Substitutions in a minibinder directed at Acetobacter persici lysozyme

The site on this lysozyme, whose sequence here may represent a single domain, posed a mixed chemical problem. Nonpolar side chains from its N-terminal stretch and neighbouring helices lay among acidic and basic groups, so a binder had to cover greasy surface while accommodating charges and exposed backbone. All structures and effects reported here were computed, and remain plausible but untested predictions.

Target sequence: MVTSVIFNSVEVISDFEGFRSNPYQDVRGIWTVGFGFTEWNGYQVTKTYPKSVSLSDAQQHLQVLADMTAKQIQSMVKIQLNQNQLTALTSFVFNVGQSNFKGSTMLKLLNSGHIQQASAQFLLWDHAGTHVVQGLLCRRRKEQMIFDTPLEN

Starting design, 84 residues: DAAKIRRVIIQAARFALFILSDEESLREILNGSKTPTEESGRLANGTVTVRRNADGTFTVTFNGETRTLSADELFSDEELRRLR

Modelled complex:
């Protein structure tokens, strides 16, 4: 029976982040692996550590991080979120960081019950430093679409 | 509750087309130049498949429901102008 479109956070985040099995430096020179991980098994990612990560291990690691991020979001958001709203916010916070979310106008709007205004805030998070990044804007549009997808009874 | 089912099918198709594809791939799907002419996406509660038909319609399958939809049913006029 068809009832709702329900998004899965690991599927969404893995699509947006992309997978790389070997360490690489991001635009700021930070060593990164897997689905955007800067730590692996409790250690910082470096040029030589980890040597590589499998897709399966990266997906398991991502599930743990996504679950932790969702719990952090639920501790900060005072209203009840449906699964698609939580998935969208998890993808967003995974990318921008919980400190930025905690201080955000988006969080204030959520906690004031201004859900549509909070949804519009996704589109404002399109910068890396001082530069607009078109790829970030595209991701924010997709996160907004997920956030706005209702759960049918 | 046919309207609810149709709405959900459209939402699932839009997910497969907009969220899992980049804009260039979507243009190729709309004009029929992409091979394969089928997109699939995994949602938490099922898999959606969207196939572009030779006549320009789309066959969408999600959770045992199959519908054939026109481009006008899946995309807004603004989206079609931007993508075509």
């Amino acid at each position: 029976m068809v009832t709702s479109v329900i998004f899965n956070s690991v599927e969404v985040i893995s699509d947006f982040e992309g997978f790389r099995s070997n360490p690489y430096q991001d635009v700021r020179g930070i060593w990164t692996v897997g689905f955007g991980f800067t730590e692996w098994n409790g250690y910082q990612v470096t040029k030589t550590y980890p040597k590589s990560v499998s897709l399966s291990d990266a997906q398991q690691h991502l599930q743990v991080l996504a679950d932790m991020t969702a719990k952090q979001i639920q501790s900060m958001v005072k209203i009840q979120l449906n699964q698609n709203q939580l998935t969208a916010l998890t993808s967003f916070v995974f990318n921008v960081g919980q400190s930025n979310f905690k201080g955000s106008t988006m969080l204030k709007l959520l906690n004031s019950g201004h859900i549509q205004q909070a949804s519009a805030q996704f589109l404002l998070w399109d910068h890396a430093g001082t530069h607009v990044v078109q790829g970030l804007l595209c991701r924010r549009r997709k996160e907004q679409m997920i956030f706005d997808t209702p759960l049918e009874n | 509750d046919a309207a609810k089912i149709r709405r959900v099918i459209i939402q699932a198709a839009r997910f497969a087309l907009f969220i899992l594809s980049d804009e260039e791939s979507l243009r190729e799907i709309l004009n029929g130049s992409k091979t394969p002419t089928e997109e699939s996406g995994r949602l938490a509660n099922g898999t959606v498949t969207v196939r572009r038909n030779a006549d320009g319609t789309f066959t969408v399958t999600f959770n045992g429901e199959t519908r054939t939809l026109s481009a006008d049913e899946l995309f807004s006029d603004e989206e079609l102008r931007r993508l075509r």

The binder presented its first helix, its first strand and the loop following that strand to the site. Each candidate was made from, and compared with, the working design, meaning the best one so far. All substitutions were in the binder.

(1) L43M with F62L was predicted to destabilize the complex. On the binder's first strand, L43 had rested against target V5 and F7, while F62 on the third strand had met target V2. The candidate could not be placed reliably, so its contacts were unknown and neither substitution could be singled out. The starting design was retained.

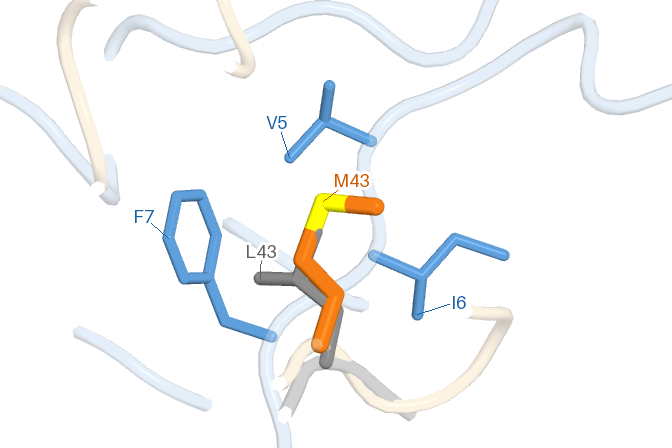
L43M near target V5, I6 and F7, with the old side chain gray, the new one orange and target residues blue. The close-ups each come from a single predicted structure, whose polar contacts are dashed; the description keeps to bonds found in a majority of the models.

(2) F18L, L20R and F62H together left predicted affinity about level and were not kept. In the first helix, L18 still reached target M145, and R20 added a salt bridge to target D15. H62 lost contact with target V2, while binder R42 and A44 parted from target E11 and N8, respectively. The new ion pair may have offset these losses.

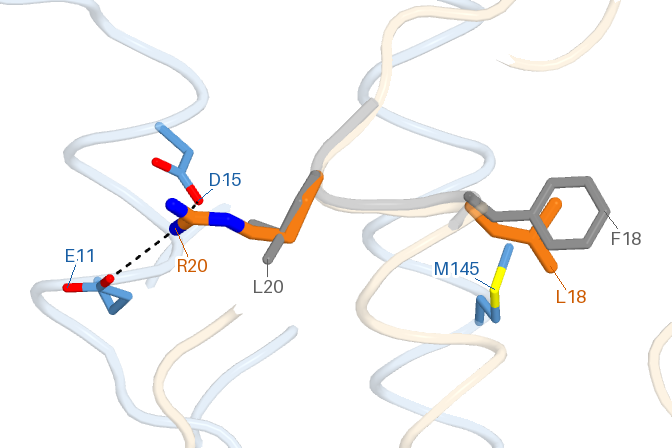
F18L and L20R with target E11, D15 and M145.

(3) R7M, V8A and L20F, all in the first helix, were predicted to be tolerated, without a gain. M7 gave up the salt bridge to target E152. The small A8 touched target T3 and S4, whereas valine had reached V2, S4 and E152. F20 remained against target D15, and binder N63 picked up target V2. The working design was unchanged.

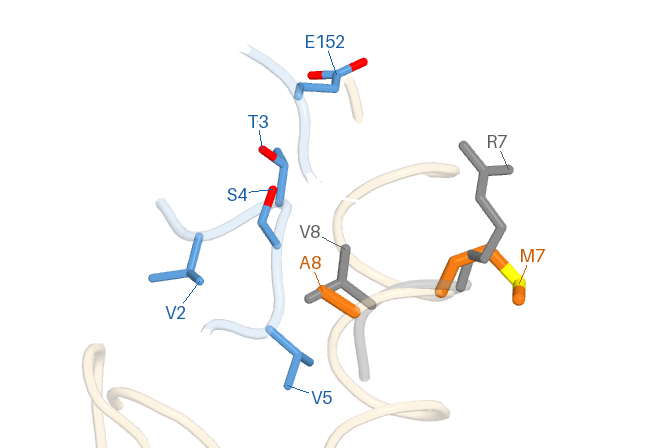
V8A and R7M with target V2, S4 and E152.

(4) R7E alone made little difference to predicted binding and was not adopted. Glutamate removed the salt bridge to target E152 and found no lasting partner, while binder N63 again met target V2. Since even charge reversal was tolerated, this ion pair probably contributed little at this stage, as is common for salt bridges open to water.

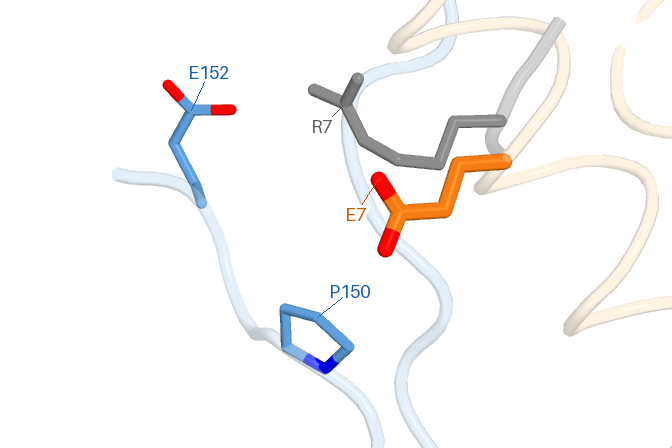
R7E beside target P150 and E152.

(5) I19V was predicted to stabilize the complex and entered the working design. Near the end of the first helix, isoleucine had contacted target F16, K142, M145 and I146. Valine kept F16, M145 and the backbone hydrogen bond to K142. Being one carbon smaller, it may have fitted this largely nonpolar patch with less crowding, although the contacts alone did not explain the gain.

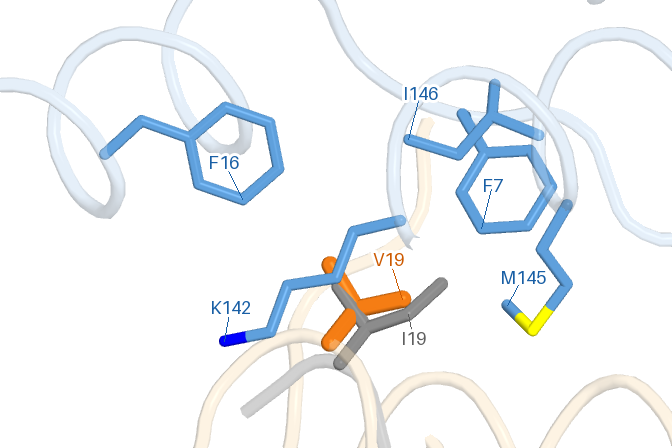
I19V among target F16, K142, M145 and I146.

(6) With R42Y, predicted affinity fell. In the working design, R42 on the first strand formed a salt bridge with target E11, which tyrosine only grazed. A neutral ring cannot supply the complementary charge, so the loss suggested that this ion pair mattered. Arginine was retained.

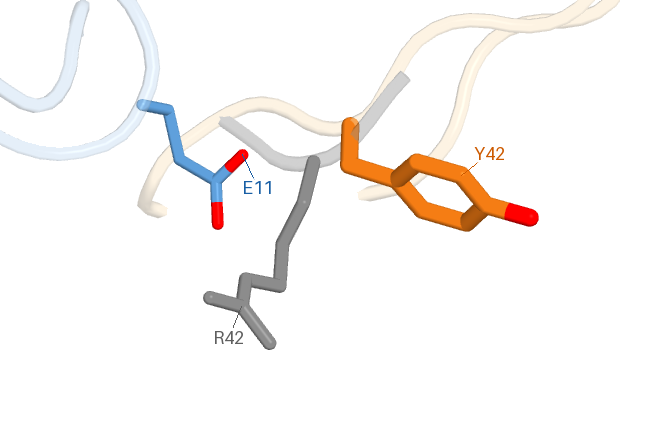
R42Y opposite target E11.

(7) S21L with A44L gave a predicted gain, and both were carried forward. These loop positions kept their partners: binder residue 21 hydrogen-bonded through its backbone to target K142, and residue 44 paired backbone to backbone with target I6 while touching I6 and N8. The larger L44 may have covered more of the nonpolar I6, but the unchanged contacts did not show which leucine helped.

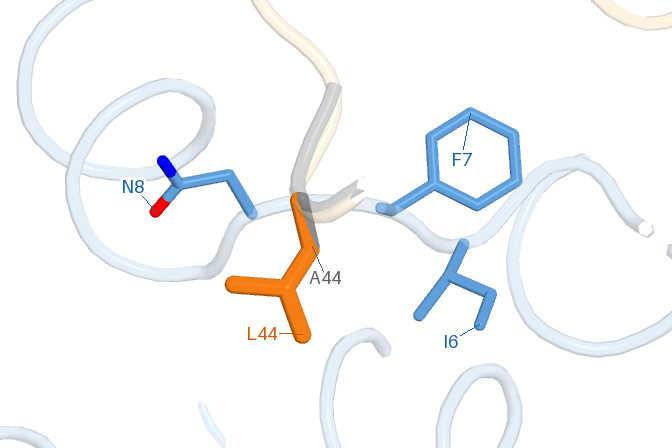
A44L alongside target I6, F7 and N8.

(8) Q11S with F62L produced a large predicted loss and was discarded. In the first helix, Q11 had spanned target V5 and T149, whereas the shorter serine reached only V5. L62 met target V2, where phenylalanine had been brushing S4 and V5. Despite some new contacts elsewhere, binder F18 lost target R141 and K142, and binder L43 lost target I6. Reduced reach at position 11 was a possible cause, though F62L had also appeared in the weaker candidate 1.

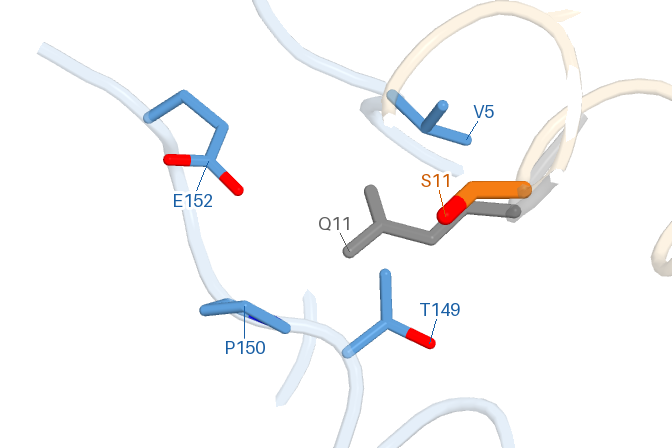
Q11S with target V5, T149 and E152.

(9) The candidate carrying R14E and F15Y was predicted to bind more weakly and was set aside. In the first helix, R14 had lain against target M145, which glutamate hardly reached, while Y15 preserved the contact with target F7. Binder F18 lost target R141 and K142, and binder V19 lost target I146, which it had by then regained. Arginine's long side chain may have helped seat the helix, but the substitutions were not separated.

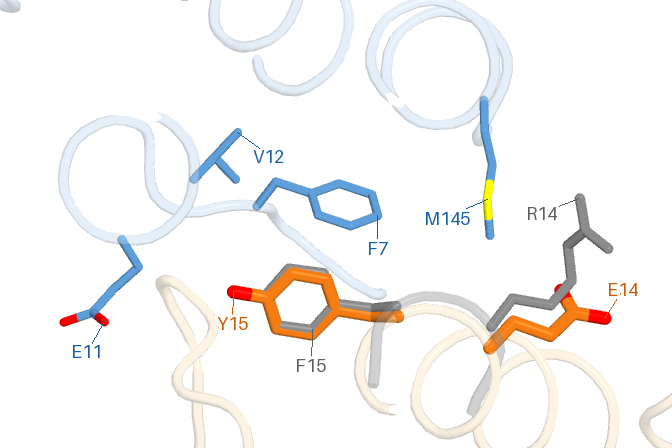
F15Y and R14E with target F7, V12 and M145.

(10) K4R, L21E and D22W were together predicted to be strongly damaging, and none was kept. At the start of the first helix, R4 reproduced lysine's contacts with target E152 and N153. In the loop after that helix, E21 kept the backbone bond to target K142, but W22 lost aspartate's faint contact with it. Binder Q11 gained a hydrogen bond to target E152, while binder R14 and E23 lost target M145 and C138, respectively. The altered loop may have disturbed its neighbours, though the local changes seemed small for so large an effect.

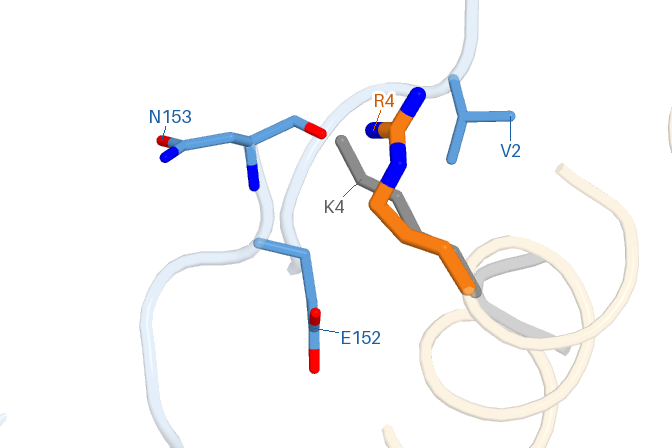
K4R near target V2, E152 and N153.

(11) Predicted affinity rose with V8I, I9L and F15Y, and all three first-helix substitutions joined the working design. I8 contacted target V2, T3 and E152, exchanging S4 for T3. L9 came just within reach of target V2, and Y15 stayed against target F7. Binder R7 and Q11 gained a close contact and a hydrogen bond with target E152, respectively, although binder L43 lost target I6. A closer fit against the target's two termini may have been responsible. The presence of F15Y here also made R14E the likelier liability in candidate 9.

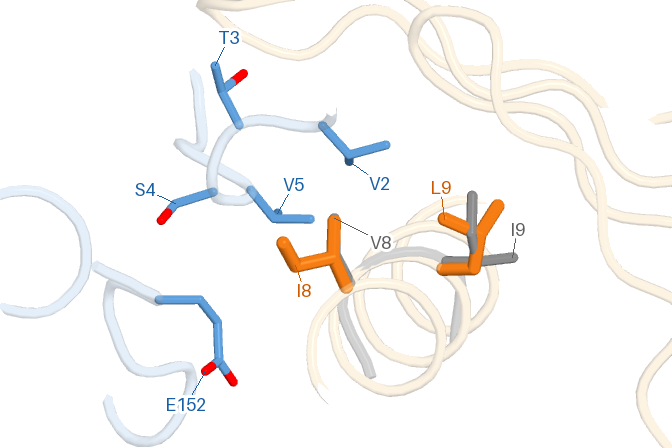
V8I and I9L with target V2, T3, S4 and E152.

(12) I8V, L20A and T37S were predicted to destabilize the complex severely and were dropped. V8 kept the same target partners as isoleucine, and position 37 on the first strand stayed clear of the target. A20 no longer reached target D15. Binder V19 gained target K142, but binder R7 lost its close contact with target E152. Because arginine and phenylalanine at position 20 had been tolerated in other combinations, lost bulk there was a plausible contributor.

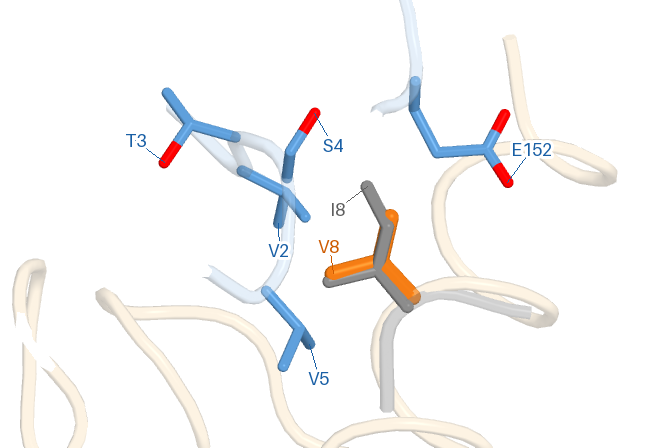
I8V with target V2, T3 and E152.

(13) A large predicted loss followed L20V with R82L, so the working design stood. V20 only skimmed target D15. In the third helix, R82 had lain against target R141 despite their like charges, and leucine removed both the repulsion and the contact. Binder F18 lost target M145, and binder L21 lost its backbone bond to target K142. The result again fitted a need for reach at position 20, though the loss of R82 could also have mattered.

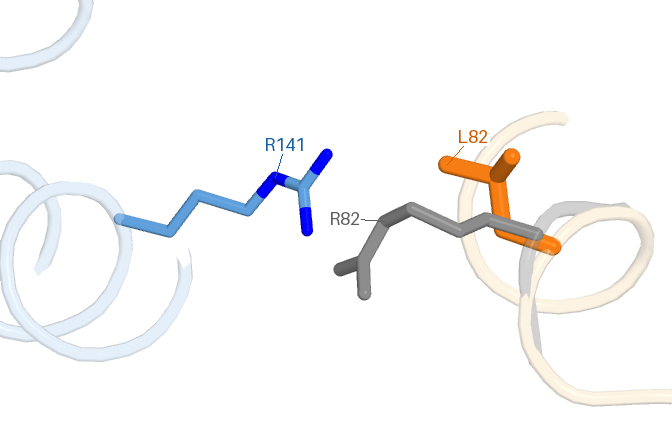
R82L beside target R141.

(14) The combination of A12F, R14L and E65K was predicted to bind far more weakly and was rejected. In the first helix, A12 had sat at the edge of target V5 and R14 against target M145, while E65 on the fourth strand had touched target V2. No dependable binding arrangement emerged for the candidate. A phenyl ring in place of a methyl group may have crowded the target's N-terminal stretch, but there were no new contacts to test this against.

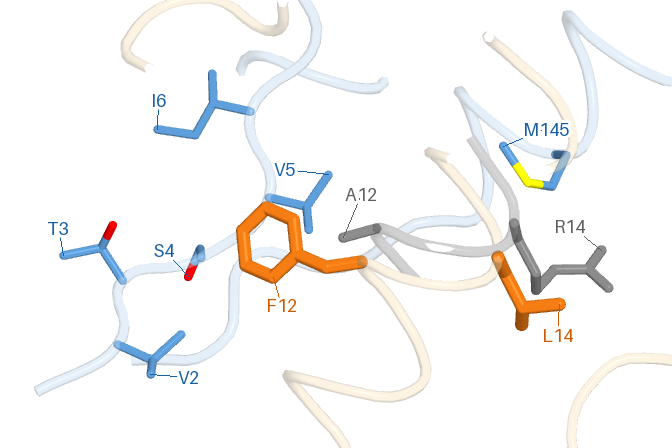
R14L and A12F, with the candidate laid onto the earlier design's pose, near target V5 and M145.

(15) Predicted affinity fell sharply with Q11F, Y15G and N45E, which were not retained. F11 touched target V5, T149 and P150 but could not supply glutamine's hydrogen bond to E152. G15 left target F7 with little cover, and glycine also tends to weaken helices. In the loop, E45 kept a hydrogen bond to target T3 but lost those to the backbone of S4 and I6, probably because its carboxylate lacked asparagine's donor group. Any of these changes could have contributed.

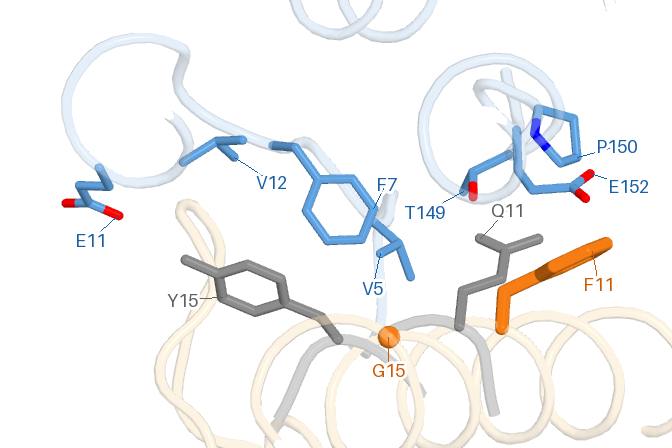
Q11F and Y15G with target V5, F7, T149, P150 and E152.

(16) I8M with F18Q was predicted to be highly damaging and was not pursued. M8 touched target T3 and S4 but released V2 and E152. The polar Q18 kept target M145 but lost R141 and K142, whose long side chains suit an aromatic neighbour. Binder K4 and R7 also lost close contact with target E152, and binder I5 with target V2, suggesting that both ends of the helix had loosened.

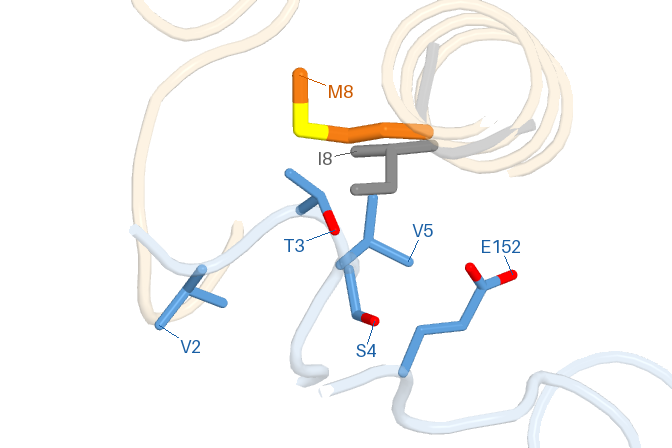
I8M among target V2, T3, S4 and E152.

(17) L9R, L21F and F62N brought a large predicted loss and were discarded. R9 formed a salt bridge with target E152 and a hydrogen bond with T3. N62 traded nonpolar contact with target V2 for a hydrogen bond to the T3 backbone, and F21 lost the backbone bond to target K142. The binder shifted on the target, losing contacts from its K4, I5 and R7 while gaining others at I8 and A12. The new polar bonds apparently did not compensate for what was displaced.

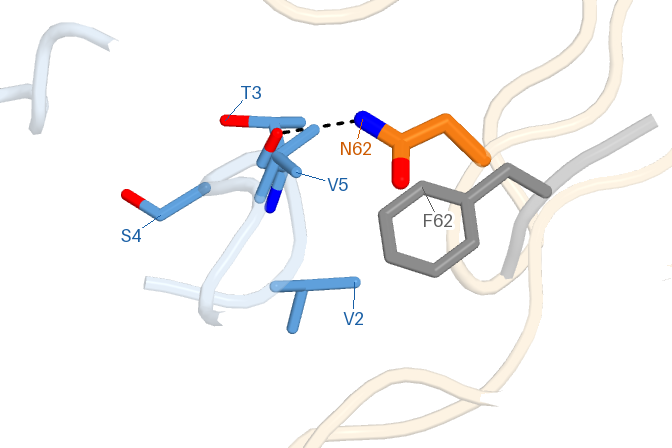
F62N near target V2, T3, S4 and V5.

(18) K4Y alone was predicted to destabilize the complex greatly, and lysine was kept. K4 had lain against target E152, whereas tyrosine made only glancing contact with target V2, T3 and S4. Binder R7 lost its close contact with target E152, and binder I8 lost target T3. A flexible, positive side chain probably suited the acidic end of the target better than a rigid ring.

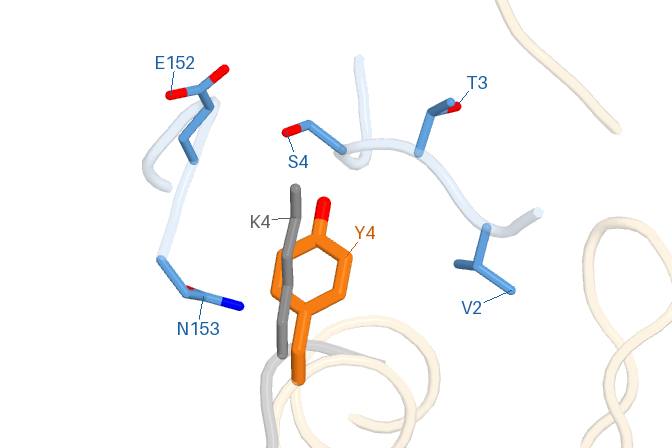
K4Y with target V2, T3, S4 and E152.

The best design overall was candidate 11, which carried V8I, I9L, F15Y, I19V, S21L and A44L. It was predicted to bind much more tightly than the starting design, and its interface was modelled with confidence.

Final design: DAAKIRRILIQAARYALFVLLDEESLREILNGSKTPTEESGRLLNGTVTVRRNADGTFTVTFNGETRTLSADELFSDEELRRLR

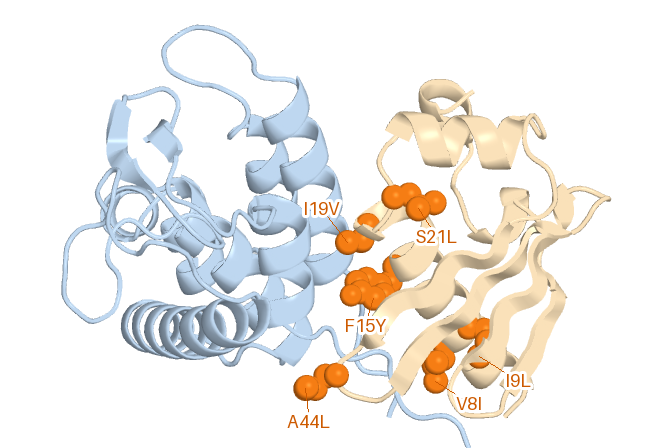
The final complex, with the target pale blue, the binder pale orange and side chains that differ from the start as orange spheres.

The predictions favored a binder that covered the target's nonpolar surface with closely sized side chains. Single substitutions gave the clearest guidance: valine over isoleucine at binder position 19, against target F16 and M145; arginine over tyrosine at 42, opposite target E11; and lysine over tyrosine at 4, beside target E152. The charge at binder position 7 appeared dispensable when tested.

Evidence from combinations was less certain. It favored isoleucine at binder position 8 and leucines at 9, 43 and 44 along the target's N-terminal stretch, with aromatic rings at 15 and 18 against target F7 and M145. It also supported long side chains at binder 14 and 20, leucine in the loop at 21, and the hydrogen-bonding amides of binder Q11 and N45. The changes to avoid, on these predictions, were shortening binder positions 11, 15 or 20, adding bulk at 12, making 18 polar, and giving up the backbone hydrogen bonds involving target S4, I6 and K142.